# Nanobody mutations at a helix and loop of an ArsR-type domain

A surface that mixes small nonpolar side chains with charged residues and exposed backbone poses a double problem: a binder must cover the hydrocarbon while providing partners for the polar groups it buries. The site studied here, on an HTH arsR-type domain-containing protein from Actinomycetes, was of this kind. Structures and outcomes all came from computation, so effects on binding are plausible estimates rather than measurements.

Target sequence: MTLTRAERIELLQAVADPVRWAVLEELADTTKCVCDIRKRVPVPANLLSYHLKVLRDTGLVTATRRGRWIDYALADDARRLMHAALPGGPAEGPA

Starting nanobody: EVQLQASGGGLVQAGGSLRLSCAASRSLSDLAVVGWYRQAPGKQRELVASIYSTGQTYYPDSVKGRFAISRDNAENTVYLQMNSLKPEDTAVYYCNTITGRGRTFWGQGTQVTVSS

Predicted starting complex, target first:
């Protein structure tokens, strides 16, 4: 619902990384596993998993188990969270 | 926009070496990471090396110790040194980049053929 100042900063830091930005663009319209993301994002699987964890921990992506695979997608409210994180956005006051 | 030009492919005997070049149309300082991929006929494209703007590098186990990625900022070029080549290294090699603005660009491929 509302984000503290610390949560807003953390969310902005999560998207400021160029690799994480490219990952978010890979997920913009489609669900992908790590192997599919890596077809265009030139990082090793363990580093990509770290980046996906950062995005997941801030609420920007979701992970869904499908058998032995994990499918990643943008969270339904990812755009709302990004708007709320901006300075002067609809977030709560100081943390 | 970034243009990447991959070159340096060719025919080489097993055990030989080749150096691939990925020349960028912009300063390498504008690129967050550059990757080398390869794709053999009928196979999925796979990452074989990457180098971050920090100089940090990564390799899969299939090429670790045999391939080395490096950058030359003065020539705006990223190199892939391939040693101890095997017939299974035969593929079209592509470079790509994620820029500092999070955009992805691809170069055209260069063919590497390793004969036994």
């Amino acid at each position: 619902m509302t984000l503290t100042r610390a949560e807003r900063i953390e969310l902005l830091q999560a998207v400021a990384d160029p690799v994480r930005w490219a990952v978010l663009e890979e997920l913009a319209d489609t669900t992908k596993c790590v192997c599919d993301i890596r077809k265009r994002v030139p990082v090793p699987a363990n580093l990509l998993s770290y980046h996906l964890k950062v995005l997941r921990d801030t609420g920007l992506v979701t992970a869904t188990r499908r058998g032995r695979w994990i499918d990643y997608a943008l969270a339904d409210d990812a755009r709302r969270l990004m708007h709320a994180a901006l300075p002067g956005g609809p977030a709560e006051g100081p943390a | 926009e970034v243009q990447l030009q991959a070159s340096g492919g060719g025919l080489v005997q097993a055990g030989g070496s080749l150096r691939l070049s990925c020349a960028a149309s912009r300063s390498l300082s504008d690129l967050a990471v550059v990757g080398w991929y390869r794709q053999a006929p009928g196979k999925q494209r796979e990452l074989v090396a990457s180098i971050y703007s920090t100089g940090q590098t990564y390799y899969p186990d299939s090429v670790k110790g045999r391939f080395a990625i490096s950058r030359d900022n003065a020539e705006n070029t990223v190199y892939l040194q391939m040693n101890s080549l095997k017939p299974e290294d035969t593929a079209v090699y592509y470079c790509n980049t994620i820029t500092g603005r999070g955009r992805t660009f691809w170069g055209q491929g260069t063919q590497v053929t390793v004969s036994s």

Residues are numbered sequentially along each chain, not by an antibody scheme. In the starting model, the nanobody's framework and complementarity-determining regions (CDRs) surrounded the target's Val41–Pro44 loop and reached the helix bearing Pro18, Val19 and Ala22. Each variant was built on the current lead, initially this design, and compared with it.

## The residues around the target loop

The variant combining Tyr52→Ile in CDR2 with Asn96→Phe in CDR3 came out far behind the starting design in the prediction. Tyr52 had rested against target Val43 and Leu47, while Asn96 had hydrogen-bonded to the backbone of target Arg40. Phenylalanine cannot supply that bond, but no reliable complex emerged, and the mutations' effects could not be separated.

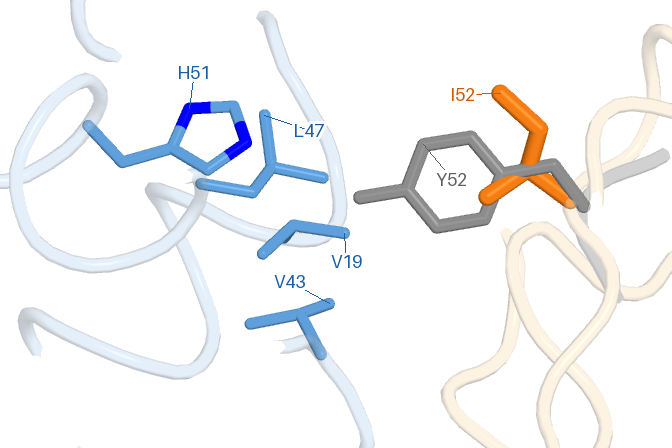
Tyr52→Ile overlaid on the earlier pose, with the old side chain gray, the new one orange, and target Val19, Val43, Leu47 and His51 blue. These views use one predicted model apiece and draw its polar contacts as dashes; only those that persist from model to model count as bonds in the text.

Ala32→Val in CDR1 with Ser50→Val in CDR2 came out behind. Ala32 had contacted target Pro18, and Ser50 had hydrogen-bonded to the backbone of target Pro42. The new contacts were uncertain, although loss of the serine hydroxyl was a plausible cost.

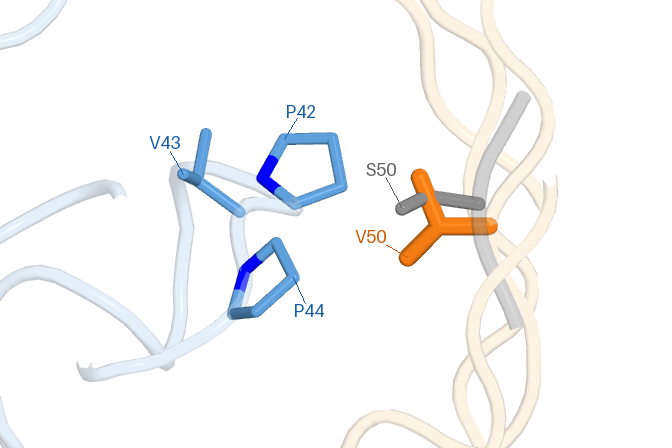
Ser50→Val beside target Pro42, Val43 and Pro44.

With Tyr52→Gln and the CDR3 mutation Gly100→Asn, the design came out ahead in the prediction, and both were carried forward. Gln52 gave up the tyrosine's packing and only grazed target Leu47, while Asn100, like the glycine, hardly reached target Pro18. These contacts did not explain the gain, but suggested that a ring at position 52 was dispensable.

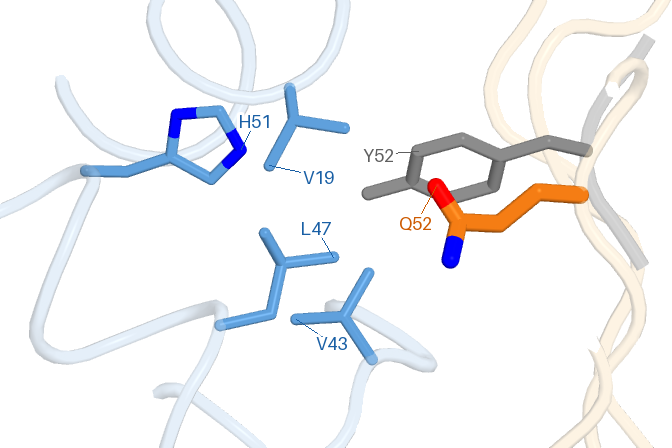
Tyr52→Gln near target Val19, Val43, Leu47 and His51.

Pairing Ser50→Arg with Gly102→Ser in CDR3 put the variant far behind the current lead, without a dependable binding geometry. Arginine may have been too long for the serine's place against target Pro42. Gly102 had skimmed target Pro18, Trp21, Ala22 and Glu25, where even a small side chain might have crowded the helix.

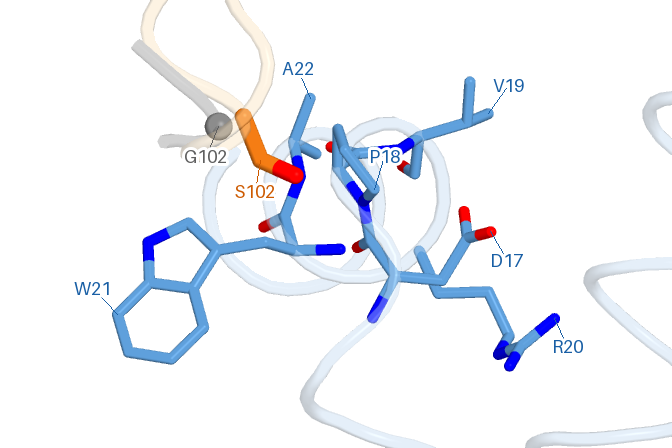
Gly102→Ser overlaid on the earlier pose, with target Asp17 through Ala22.

Ala32→Met with Ser50→Tyr also fell far behind. Both mutations enlarged small residues that had lain against target prolines, Pro18 and Pro42 respectively. Crowding was a reasonable inference, though the complex was too uncertain to show it.

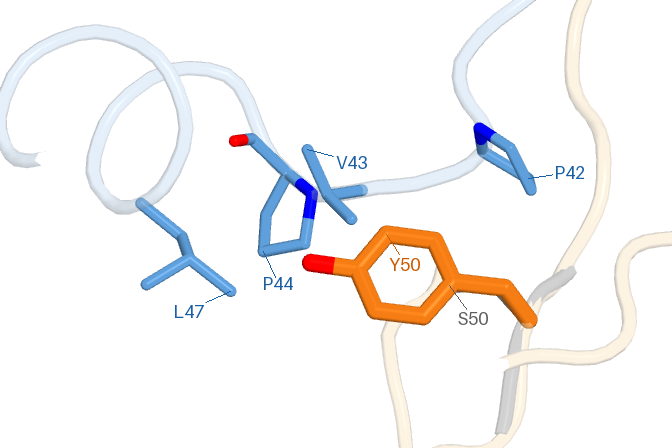
Ser50→Tyr overlaid on the earlier pose, with target Pro42, Val43, Pro44 and Leu47.

Asn96→Tyr, made alone, came out far behind in the prediction and could not be placed reliably. The compact amide had both bonded to the backbone of target Arg40 and fitted against Pro42. An aromatic ring probably could not do both, a reading consistent with the earlier Phe96 variant.

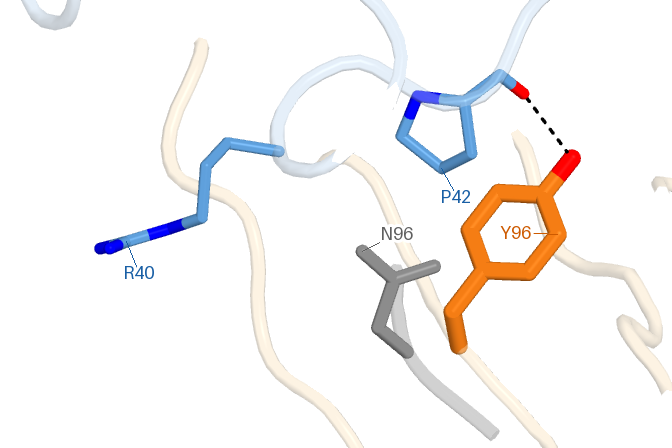
Asn96→Tyr beside target Arg40 and Pro42.

## The flanks of the loop and the adjoining helix

The prediction placed Tyr58→Val in CDR2, combined with Gly102→Phe, far behind. In the current lead, Tyr58 lay against target Pro44 and hydrogen-bonded to Arg38. Valine offered less reach and no hydroxyl, while phenylalanine added bulk beside the target helix. Either could have mattered, and no trustworthy arrangement was found.

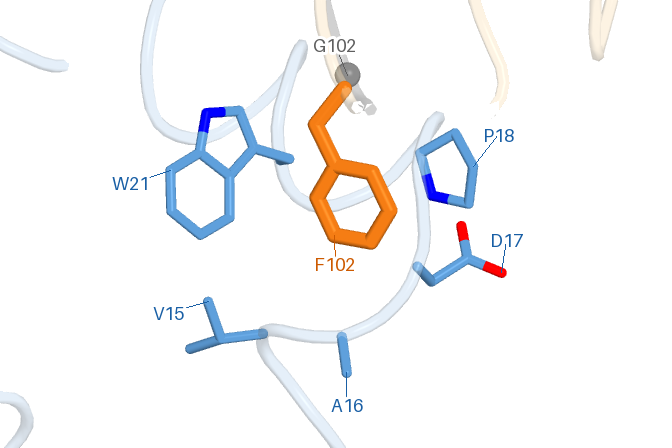
Gly102→Phe near target Val15, Ala16, Asp17, Pro18 and Trp21.

The reversion Gln52→Tyr, together with Thr104→Trp in CDR3, came out far behind, with its placement unresolved. Thr104 had made only glancing contact with target Ala22 and Arg40. Because the starting design had accommodated Tyr52, the large indole was the likelier difficulty, although it was not tested alone.

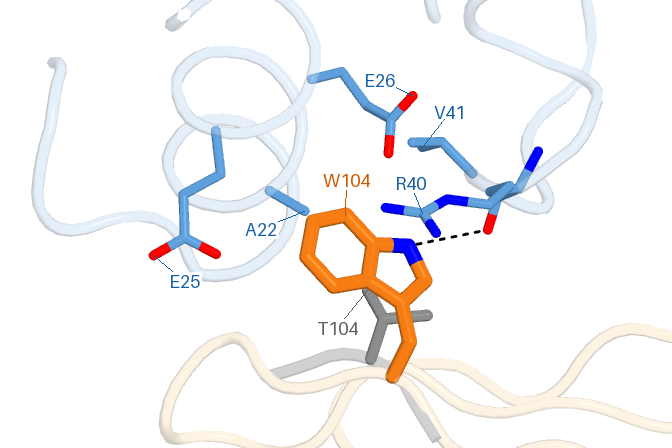
Thr104→Trp among target Ala22, Glu25, Glu26, Arg40 and Val41.

On its own, Val33→Leu in CDR1 came out behind. Leucine kept the valine's contact with target Pro42 and also reached Val43, so the contacts did not account for the setback. The shorter, β-branched valine may simply have matched the loop's shape better.

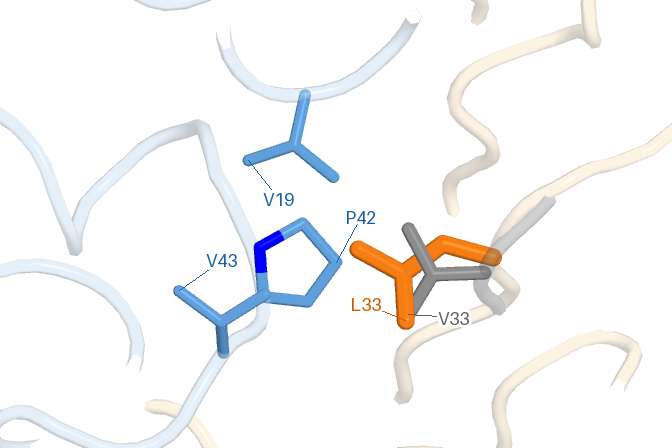
Val33→Leu beside target Val19, Pro42 and Val43.

Gly102→Asp alone left the design far behind in the prediction, with no credible complex. A carboxylate near target Glu25 could have been repelled. However, the serine and phenylalanine variants had also trailed, so limited space or a need for glycine's backbone flexibility offered a more general explanation.

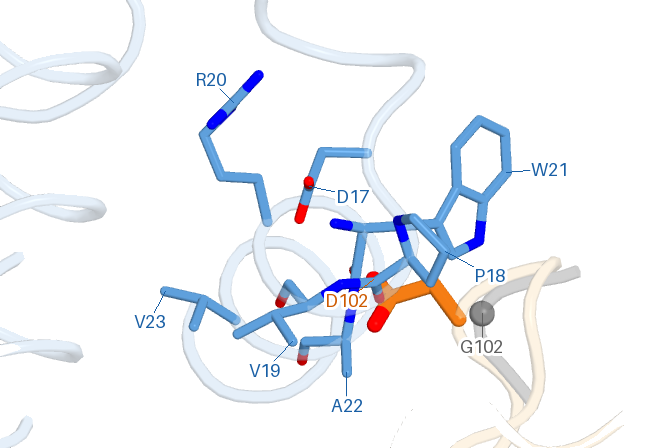
Gly102→Asp overlaid on the earlier pose, with target Asp17 through Val23.

A variant carrying Tyr58→Leu and Asn100→Trp came out far behind. It removed the ring that had covered target Pro44 and the hydroxyl bonded to Arg38, and introduced a large side chain near target Pro18. Its own contacts could not be assigned with confidence.

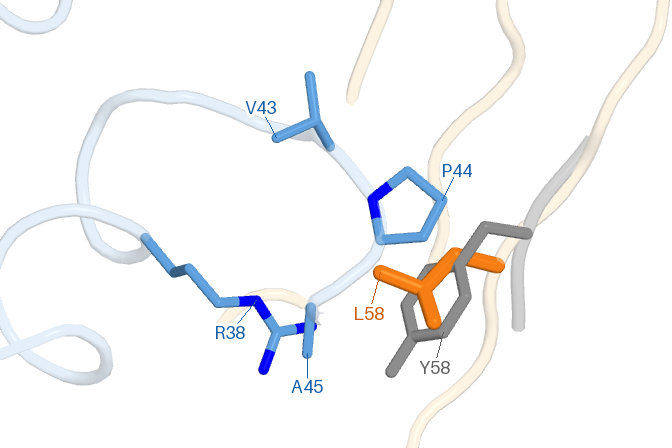
Tyr58→Leu near target Arg38, Val43, Pro44 and Ala45.

Tyr58→Asp with Asn100→Tyr finished behind the current lead. Asp58 still touched target Pro44 but, despite its complementary charge, made no hydrogen bond to Arg38. Binder Tyr100 settled against target Pro18, and binder Val33 gained contact with target Val43, yet binder Ser50 lost its bond to the Pro42 backbone. The added packing apparently did not repay the loss of the ring at position 58 and the hydrogen bonds.

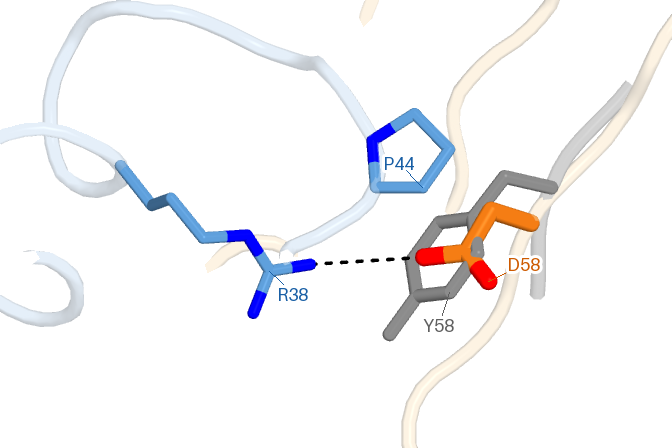
Tyr58→Asp with target Arg38 and Pro44.

Ala32→Val with Tyr58→Phe came out ahead in the prediction, and this variant became the current lead. Val32 maintained contact with target Pro18, while Phe58 stayed against target Pro44 without bonding to Arg38. Aromatic faces pack well on proline, and the series at position 58 suggested that the ring mattered more than the hydroxyl. Neither mutation could be credited alone, but the acceptance of Val32 pointed to Ser50→Val as the liability in that earlier pair.

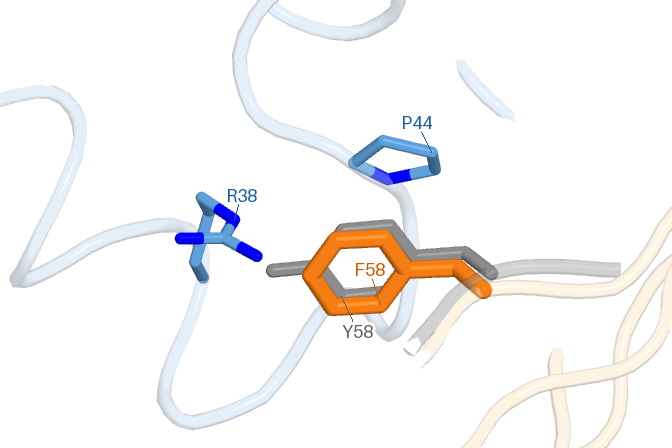
Tyr58→Phe with target Arg38 and Pro44.

## The CDR1 surface facing target Pro42

Together, Val33→Phe and Gly35→Ala came out far behind, and no convincing bound arrangement was obtained. Val33 had sat against target Pro42, with Gly35 just within reach of the same ring. Enlarging both probably took away space that the proline needed.

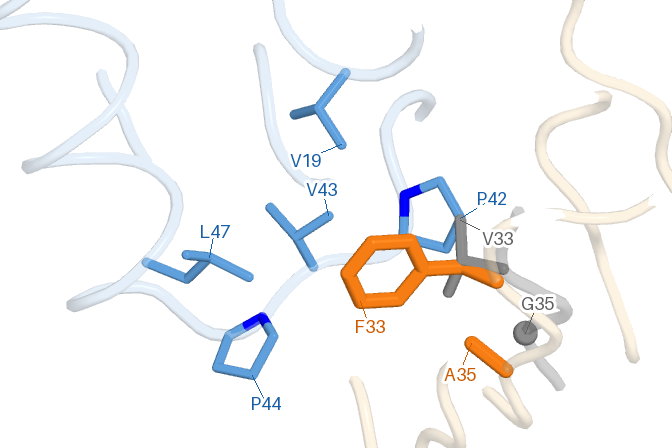
Val33→Phe and Gly35→Ala near target Val19, Pro42, Val43, Pro44 and Leu47.

Gly35→Glu by itself likewise landed far behind in the prediction. Its geometry was uncertain, but glutamate would have brought both bulk and a charge that is costly to bury beside the nonpolar ring of target Pro42.

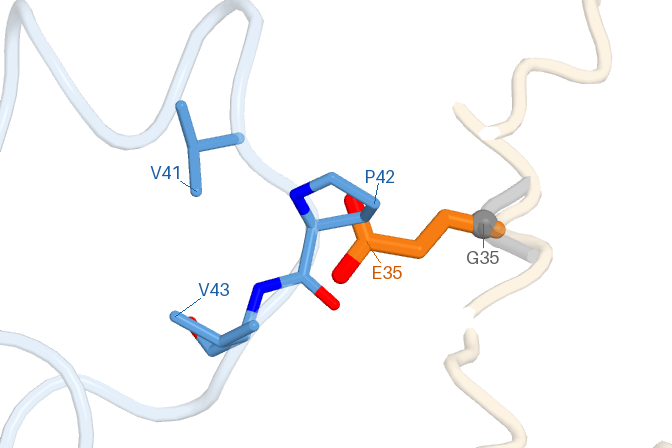
Gly35→Glu overlaid on the earlier pose, with target Val41, Pro42 and Val43.

## CDR3 between the target helix and loop

Ile98→Pro came out far behind, without a well-defined complex. Isoleucine had bridged target Ala22 in the helix and Val41 and Pro42 in the loop. Proline is shorter and constrains the backbone, so it may have both broken this bridge and distorted CDR3.

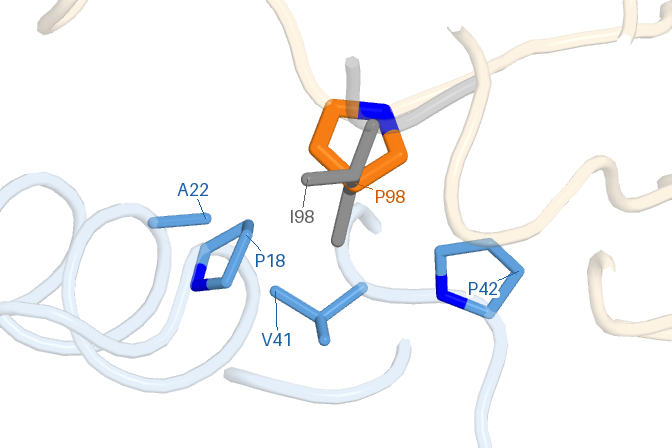
Ile98→Pro among target Pro18, Ala22, Val41 and Pro42.

The single mutation Thr104→Ile came out far ahead in the prediction and was retained. Where threonine had only brushed target Ala22 and Arg40, isoleucine packed against both. It preserved β-branching while replacing the hydroxyl with a longer hydrocarbon arm, which plausibly suited the alanine methyl and the aliphatic part of the arginine without the bulk of tryptophan.

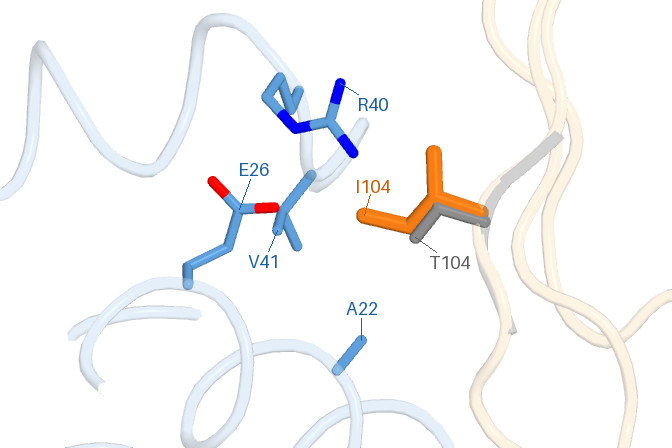
Thr104→Ile among target Ala22, Glu26, Arg40 and Val41.

## The interface as a whole

The best design carried Ala32→Val, Tyr52→Gln, Tyr58→Phe, Gly100→Asn and Thr104→Ile. It came out far ahead of the starting nanobody, with a confidently predicted interface.

Final sequence: EVQLQASGGGLVQAGGSLRLSCAASRSLSDLVVVGWYRQAPGKQRELVASIQSTGQTFYPDSVKGRFAISRDNAENTVYLQMNSLKPEDTAVYYCNTITNRGRIFWGQGTQVTVSS

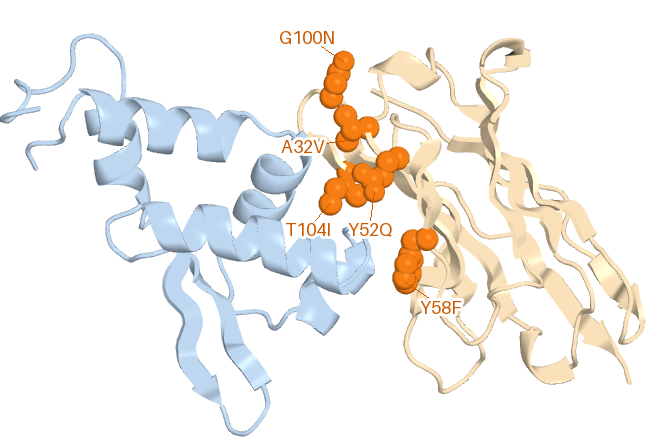
The final complex, with the target pale blue, the binder pale orange and the side chains that differ from the start as orange spheres.

The predictions favored a binder that enclosed target Pro42 and satisfied the backbone around it. Binder Ser50 and Asn96 hydrogen-bonded to the target backbone at Pro42 and Arg40 respectively, framework Tyr37 at Arg38 and Val41, and framework Arg45 at Lys39. Binder Val33 and Leu47 added packing against target Pro42, and binder Trp106 lay against target Arg40, although the framework positions were never varied.

Around this center, the predictions favored fitted nonpolar side chains on the binder: isoleucine at 98 and 104 against target Ala22, an aromatic ring at 58 against target Pro44, and a small residue at 32 against target Pro18. Polar amides were acceptable at the lightly engaged positions 52 and 100. They disfavored replacing the compact hydrogen-bonding residues at 50 and 96, enlarging Val33, adding side chains at Gly35 or Gly102, and placing proline at 98 or, probably, tryptophan at 104.